Minibinder mutations against a Ktedonobacter GCN5-related N-acetyltransferase

The binder covered the last strand and C-terminal tail of its target, a GCN5-related N-acetyltransferase from Ktedonobacter, along with a neighbouring surface of aromatic and charged side chains. The 71-residue starting design met the target mainly through its first strand, second helix and closing loop. Every structure and binding outcome here was computed; none came from an experiment.

Target sequence: MSQRLKRWMMRLALTEQQEASTWNARPISQHDVPLLGELLYEAYRNTIDDEGETSDEALKEMEGTFAGKYGLVLTTCSFLIEEKERILAASVLTDWTNDQTGKKQPLLSFLMTHSDAKGKGIATFLLKKSINALLAQGEKELVLFVTVGNDAAQHIYQKLGFQIEEEFETDRIKLV

Starting binder: MEQIVNVRVKFKGRSFEVRALAYVEGDTGYVLSQSLSEEDAASLTPEEREEVFEKATYFFNVALQMYGAKQ

Predicted complex (target, then binder):
């Protein structure tokens, strides 16, 4: 569809968050990769971001993430909510190296919600939990990238106080 | 495979369209060369052109790293 993507780089100066008790979240681990891959596949299916990725491609993306593609996965600051044999939602944070500065800083690499669980505030809950975990580790900021037009995600980030630091636009990159 | 990726960046309050020739294989890649329009290039010093190109390369790399992961 669109040949171009506009994105914001957003940054949050971390402050303590009021955590709800609505869901029972736990830290992620490397053993969760298969089910996190399934969540990644499900989260994009039938959305404007569905590029025809297979379940195997989603699994490889999550394997790559845990292998350090976006920096070391911060398992103590990344959480998931599970239901029976699946993951309903997850926040995956990494210790990302900013190539322009050489600095390591926390990046929200994924904030995923299964279509069955959307619209219930679950993504906000996980992100607040991750913010508090980052603060407990002595971190002061969190960075993310969001596609302009992803209204639900933009609303969450702006409401939490993320500020736009950069705006850029690129053609959609062909990965094959 | 080689492809043209246009990257629009902001620099000193102005917007610039950088045309990048990039090599991409799977989820890895790098920029081979970059250009600006004659008008945009003429409006910048050589040092400013390099800064614009560096910023465009940075955002190309971000886009490659973040393709679909953050949606």
């Amino acid at each position: 569809m669109s040949q171009r993507l506009k994105r914001w780089m957003m940054r949050l100066a971390l402050t303590e968050q009021q955590e709800a008790s609505t869901w029972n979240a736990r830290p992620i681990s490397q053993h969760d990769v298969p089910l996190l891959g399934e969540l990644l596949y499900e989260a994009y299916r039938n959305t404007i971001d569905d590029e025809g990725e297979t379940s195997d491609e989603a699994l490889k993306e999550m394997e790559g993430t845990f292998a350090g593609k976006y920096g070391l996965v911060l398992t103590t600051c990344s959480f998931l909510i599970e239901e029976k044999e699946r993951i309903l939602a997850a926040s995956v944070l990494t210790d990302w190296t900013n190539d322009q500065t050489g600095k390591k800083q926390p990046l929200l690499s994924f904030l995923m919600t299964h279509s069955d669980a959307k619209g219930k505030g679950i993504a906000t809950f996980l992100l607040k939990k991750s913010i508090n975990a980052l603060l407990a580790q002595g971190e002061k900021e969190l960075v993310l990238f969001v596609t302009v037009g992803n209204d639900a995600a933009q609303h969450i980030y702006q409401k939490l106080g993320f500020q736009i630091e950069e705006e850029f636009e690129t053609d959609r990159i062909k990965l094959v | 495979m080689e492809q043209i990726v246009n990257v629009r960046v902001k620099f000193k309050g102005r917007s610039f369209e950088v045309r990048a020739l990039a090599y991409v294989e799977g989820d890895t890649g790098y920029v081979l060369s970059q250009s600006l329009s004659e008008e945009d290039a003429a409006s910048l010093t050589p040092e400013e052109r390099e800064e614009v190109f560096e910023k465009a390369t940075y955002f190309f790399n971000v886009a490659l790293q973040m393709y679909g992961a953050k949606q």

Each mutant was built from and compared with the parent sequence, meaning the best design up to that point. All mutations were in the binder.

1. The K10R, Y58D and F60D changes seemed to hurt predicted binding badly. In the parent sequence, Lys10 paired with target Glu167, Tyr58 lay against target Asn98 and Gln100, and Phe60 touched target Ile173. The mutant could not be placed reliably, so its contacts were unknown. Carboxylates near acidic target Asp99 and hydrophobic target Ile173 were plausible culprits.

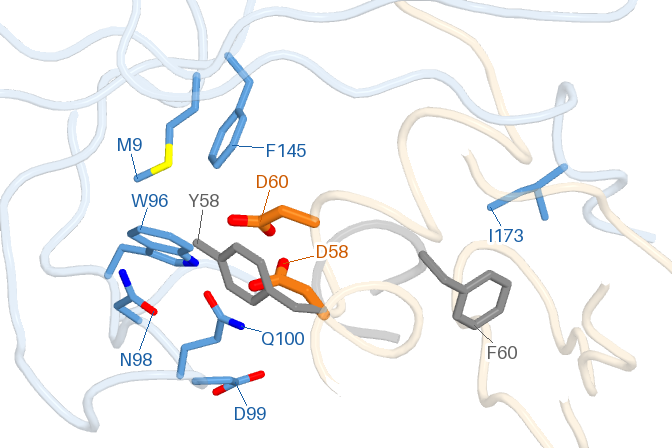
Y58D and F60D overlaid on the earlier pose near target Asn98, Asp99, Gln100 and Ile173, with old side chains gray, new ones orange and target residues blue. Here and below, any dashes link polar atoms that lie close in one sampled model; a bond that most other predictions lack is treated as absent in the text.

2. The G26F, F60A and G68T mutant, set against the parent sequence, was a weaker predicted binder. Thr68 reached target Tyr44 and Phe110, while Phe26, like the glycine, only grazed target Leu175. Position 60 and binder Val24 both lost target Ile173, and binder Gln3 lost target Lys174. The looser hold on the tail may have outweighed the gains.

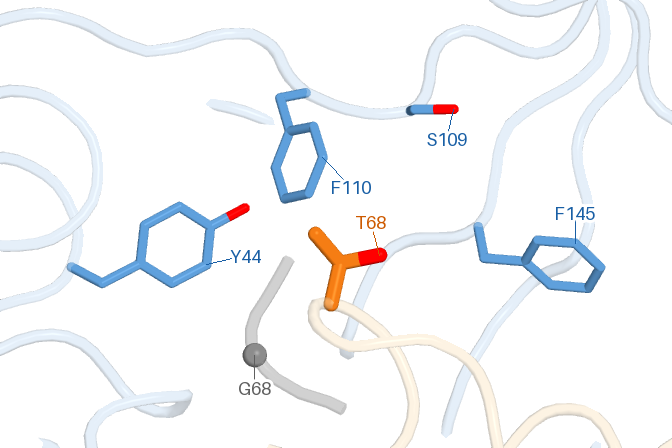
G68T with target Tyr44, Ser109, Phe110 and Phe145.

3. Predicted binding, given Y58R, Q65L and K70R, stayed about level. Arg58 lay against target Asp99 and Gln100, and Leu65 against target Lys69 and Tyr70. Position 70 traded a backbone hydrogen bond to target Tyr44 for a salt bridge with target Glu61, but came close to the positive target Lys69. Gains and losses perhaps cancelled, and the parent sequence was retained.

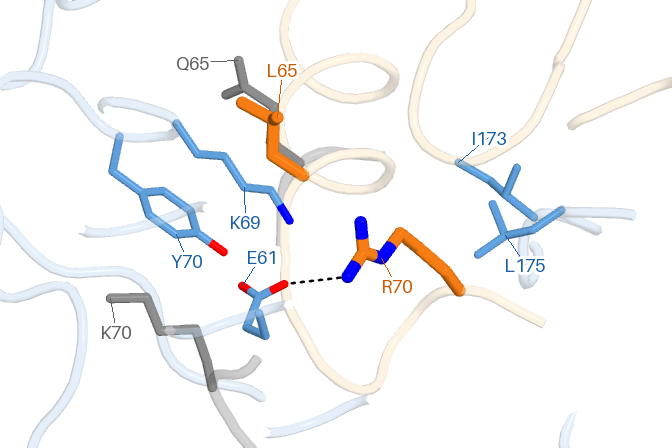
K70R and Q65L near target Glu61, Lys69, Tyr70 and Leu175, with the old binder overlaid on the new pose.

4. The computed verdict on N6L was reduced binding. In the first strand, Asn6 had hydrogen-bonded to target Asp171 through both backbone and side chain. Leucine preserved the backbone bonds and packing, but its side chain offered no donor, which probably accounted for the loss.

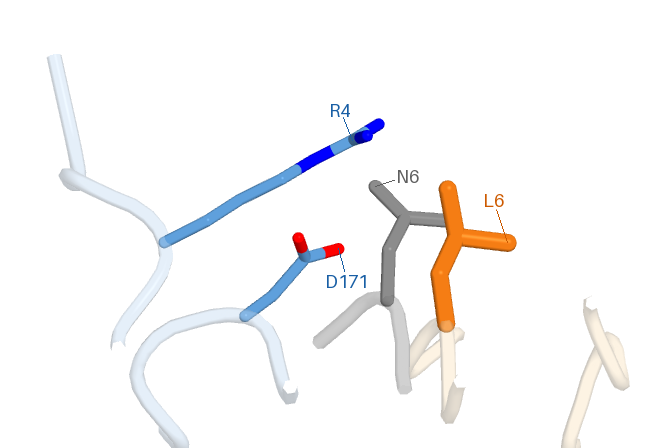
N6L with target Arg4 and Asp171.

5. The Y58N change seemed to help predicted binding, and it entered the parent sequence. This helix position shifted from target Asn98 and Gln100 to target Asp99 and Gln100. Binder Arg8 also settled against target Glu169, and binder Gln65 gained a backbone hydrogen bond to target Lys69. The polar loop may have suited an amide better than a bulky ring.

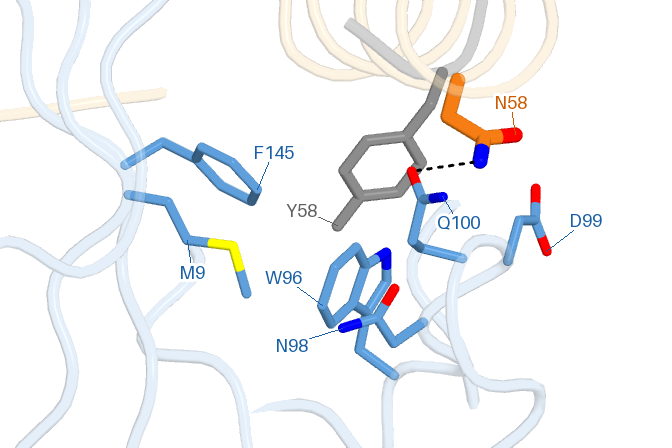
Y58N with target Trp96, Asn98, Asp99 and Gln100.

6. The V7N mutant was predicted to be a much weaker binder than the parent sequence. Val7 had rested on target Thr170, and asparagine replaced that packing with a hydrogen bond. The bond probably could not repay the cost of burying an amide and losing a strand-favouring, branched residue.

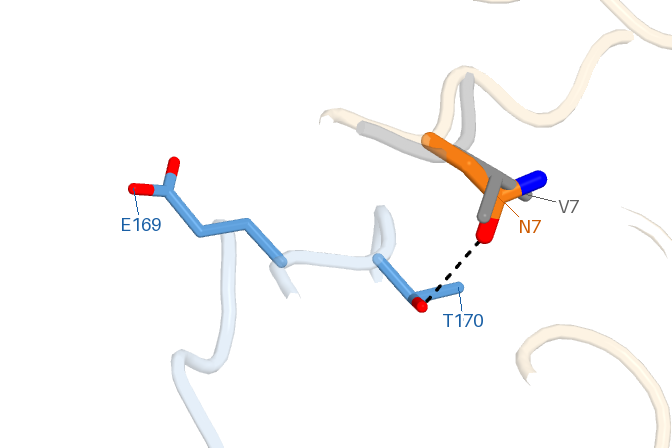
V7N with target Glu169 and Thr170.

7. Modelled binding, given E17V, L64I and A69P, dropped sharply. Val17, in the second strand, lost the salt bridge to target Arg4, and Ile64 only brushed target Ile173 where leucine had packed against it. Pro69 gained contact with target Tyr70 and Ser109, apparently without compensating. The damage could not be assigned to one mutation.

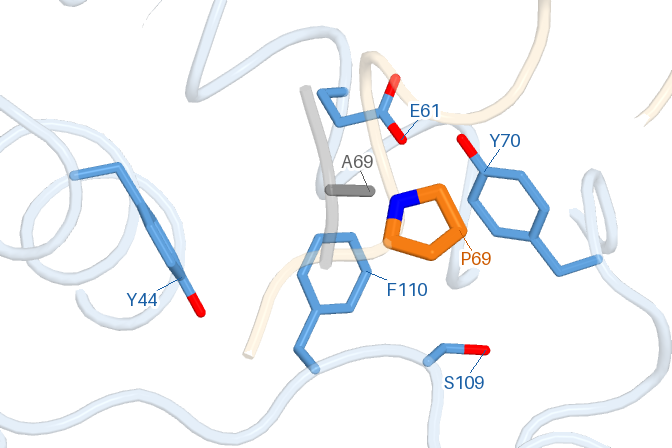
A69P with target Tyr44, Tyr70 and Ser109.

8. The verdict on R8M, V24L and A69Q was reduced predicted binding. Met8 kept the backbone pairing with target Glu169 and removed a positive charge near target Arg4. Leu24 still touched target Ile173, and position 69 lost only a glancing contact with target Tyr44. These small differences did not explain the result.

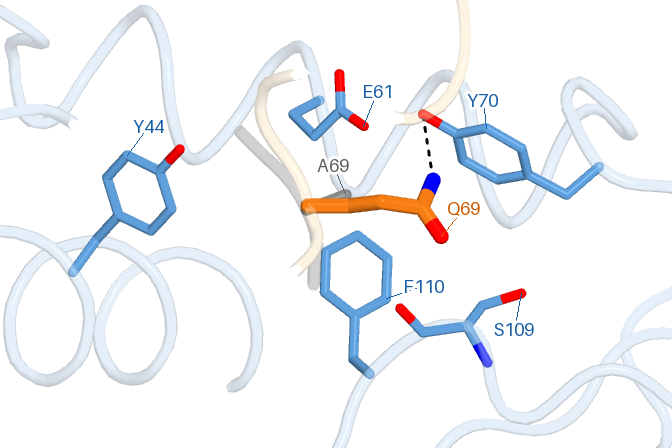
A69Q with target Tyr44, Tyr70 and Ser109.

9. The K10S, F60M and M66E changes seemed to hurt greatly in the prediction. Ser10 gave up the salt bridge to target Glu167, and Met60 no longer held target Ile173. Met66 had leaned on target Phe145, whereas Glu66 merely skimmed target Arg7. A carboxylate likely suited that aromatic surface poorly, though any of the three losses could have mattered.

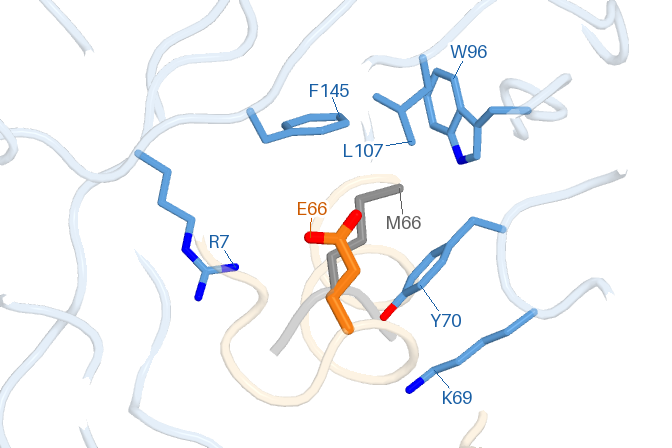
M66E with target Arg7, Tyr70, Trp96, Leu107 and Phe145.

10. The V62R mutant, set against the parent sequence, was a stronger predicted binder and replaced it. From the second helix, valine had touched target Phe145. Arginine kept that contact, added target Trp96, Gln100 and Phe168, hydrogen-bonded to target Asn98 and formed salt bridges with target Asp99 and Glu166. Although binder Lys55 lost its own bridge to target Glu166, a long stem with a positive tip appeared well matched to aromatics bordered by acids.

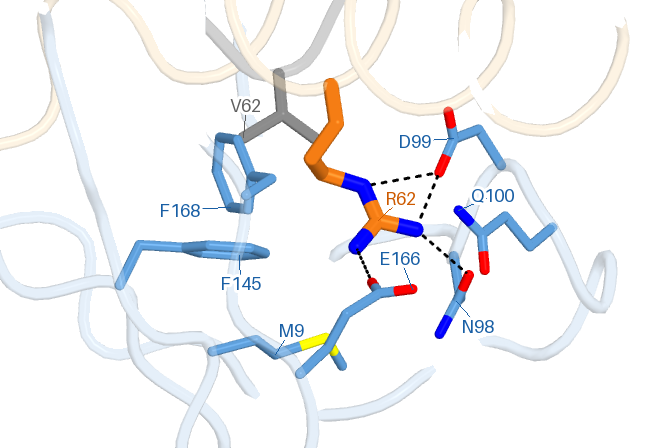
V62R with target Asn98, Asp99, Phe145, Glu166 and Phe168.

11. Predicted binding, given V24Q, fell steeply. Val24, in the second strand, had nestled against target Ile173 and Leu175. Glutamine left both and scarcely reached target Lys174 and Val176, while binder Gln3 lost its hold on target Lys174. A polar side chain here probably unsettled the hydrophobic seat for the target's tail.

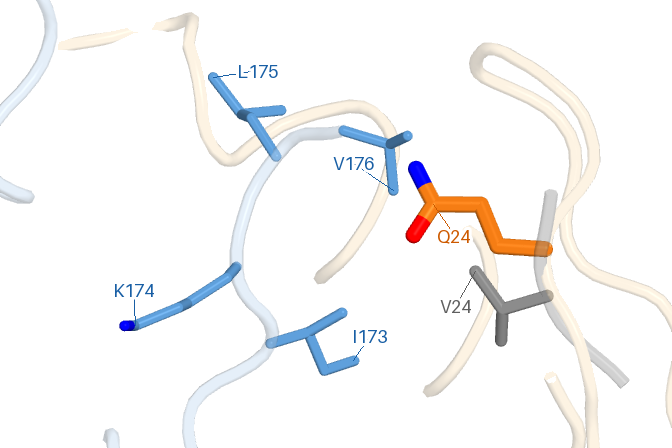
V24Q with target Ile173, Lys174, Leu175 and Val176.

12. The computed verdict on R62V, M66F and Y67R was reduced binding. Val62 gave up both salt bridges, and Arg67 lost the tyrosine's hydrogen bond to target Glu51. Phe66 covered target Tyr70, Trp96, Leu107 and Phe145 as methionine had, but lacked the backbone bond to target Arg7. Given mutant 10, the reversion at position 62 was a likely contributor.

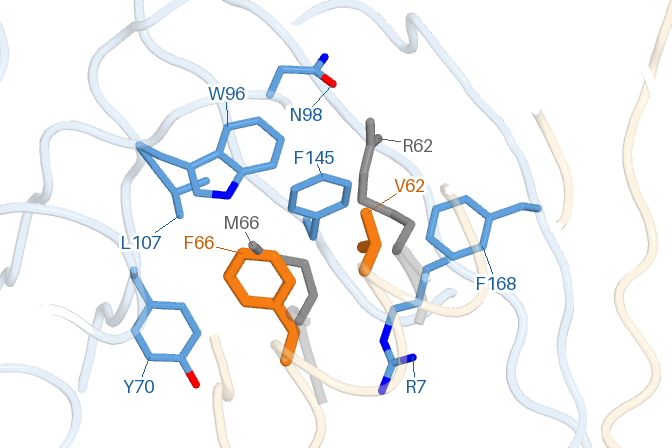
R62V and M66F with target Tyr70, Trp96, Leu107, Phe145 and Phe168.

13. The N58R, F59Y and M66F changes seemed to help predicted binding, and all three joined the parent sequence. Where Asn58 had hardly met target Gln100, Arg58 lay against it and target Asp99 and formed a salt bridge with target Glu166. Tyr59 kept the ring's packing on target Glu166 and Phe168 and added a hydrogen bond to that glutamate. Phe66 retained methionine's contacts. Fuller pairing of target Glu166 was a plausible cause, but no mutation was tested alone.

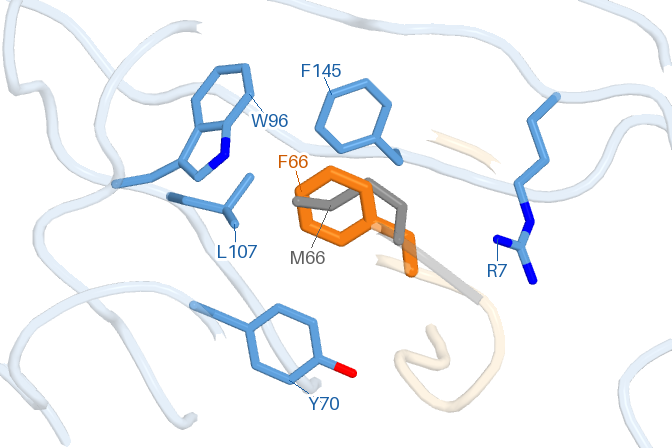
M66F with target Arg7, Tyr70, Trp96, Leu107 and Phe145.

14. The V5H, K70Y and Q71W mutant was a weaker modelled binder than the parent sequence. His5 still touched target Ile173, but the binder's end rearranged, with its Tyr70 against target Leu111 and Tyr157 and its Trp71 against target Ala43 and Lys118. Lys70's salt bridge to target Glu53 and Gln71's hydrogen bonds to target Leu108 and Ser109 disappeared. Binder Val24 also lost target Ile173, so the cost may have arisen at either site.

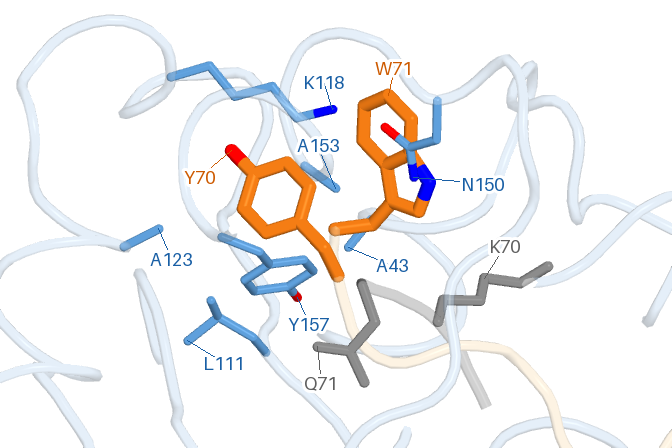
Q71W and K70Y near target Ala43, Leu111, Lys118 and Tyr157, with the old binder overlaid on the new pose.

15. Computed binding, given V5M, dropped a long way. Methionine kept valine's contact with target Ile173 and added target Asp171. However, binder Asp27 and Arg58 lost their salt bridges to target Lys69 and Glu166, and binder Ala63 left target Thr170. The longer side chain may have nudged the binder out of position.

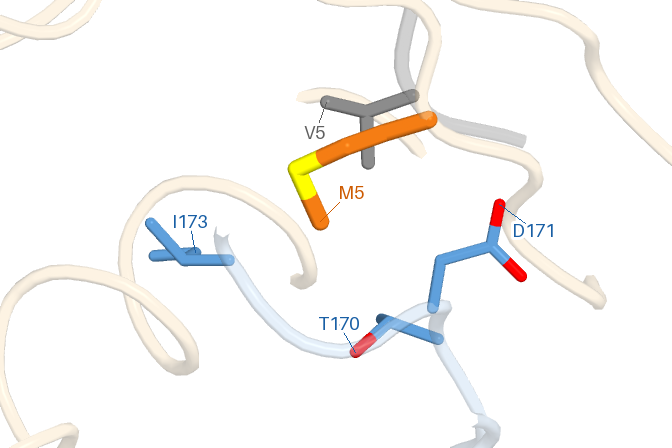
V5M with target Thr170, Asp171 and Ile173.

16. The verdict on V7L, R58N and K70P was greatly reduced predicted binding. Leu7 still rested on target Thr170, but Asn58 lost the bridge to target Glu166. Pro70 lay against target Leu40, Tyr44 and Phe110, giving up lysine's polar bonds to target Tyr44, Asp49 and Glu53. Lost charge pairs may have contributed, as may extra bulk at position 7.

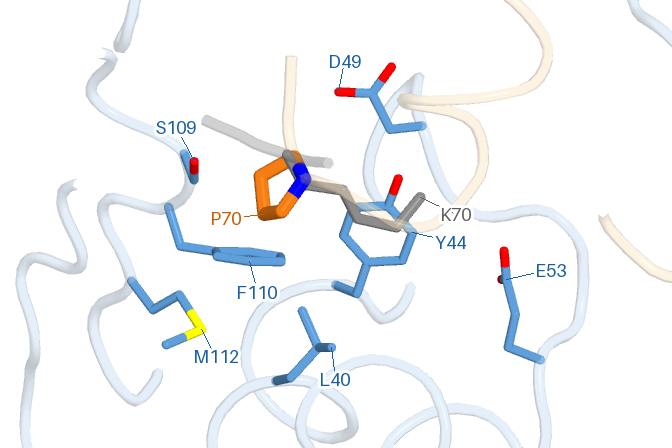
K70P with target Leu40, Tyr44, Asp49, Glu53 and Phe110.

The best design was mutant 13, which carried Y58R, F59Y, V62R and M66F relative to the start. It was predicted to bind far better than the starting design, with a confidently modelled interface.

Final binder: MEQIVNVRVKFKGRSFEVRALAYVEGDTGYVLSQSLSEEDAASLTPEEREEVFEKATRYFNRALQFYGAKQ

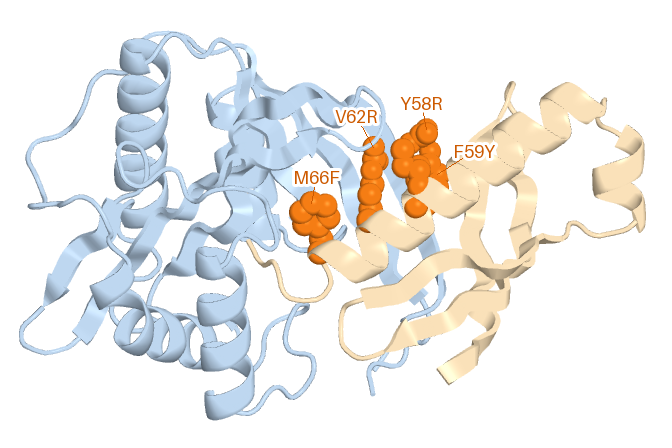
The whole final complex, with the target pale blue, the binder pale orange and side chains that differ from the start as orange spheres.

Overall, the predictions favoured a first strand paired with target Glu169 and Asp171, with compact valines at binder positions 5 and 7 and a hydrogen-bonding asparagine at 6. They also favoured a hydrophobic seat for target Ile173, supplied by binder Val24 and, on evidence from combined mutations only, Phe60 and Leu64. In the second helix, the clearest preference was for Arg62, spanning the aromatic patch to reach target Asp99 and Glu166. Binder Arg58, Tyr59 and Phe66 were favoured as a group.

The predictions argued against polar amides at binder positions 7 and 24, a longer side chain at 5 and leucine at 6. Less directly, they argued against acids at 58, 60 and 66, and against giving up the salt bridges of binder Lys10, Glu17 and Lys70. New packing from the binder's closing loop did not appear to make up for contacts lost along the way.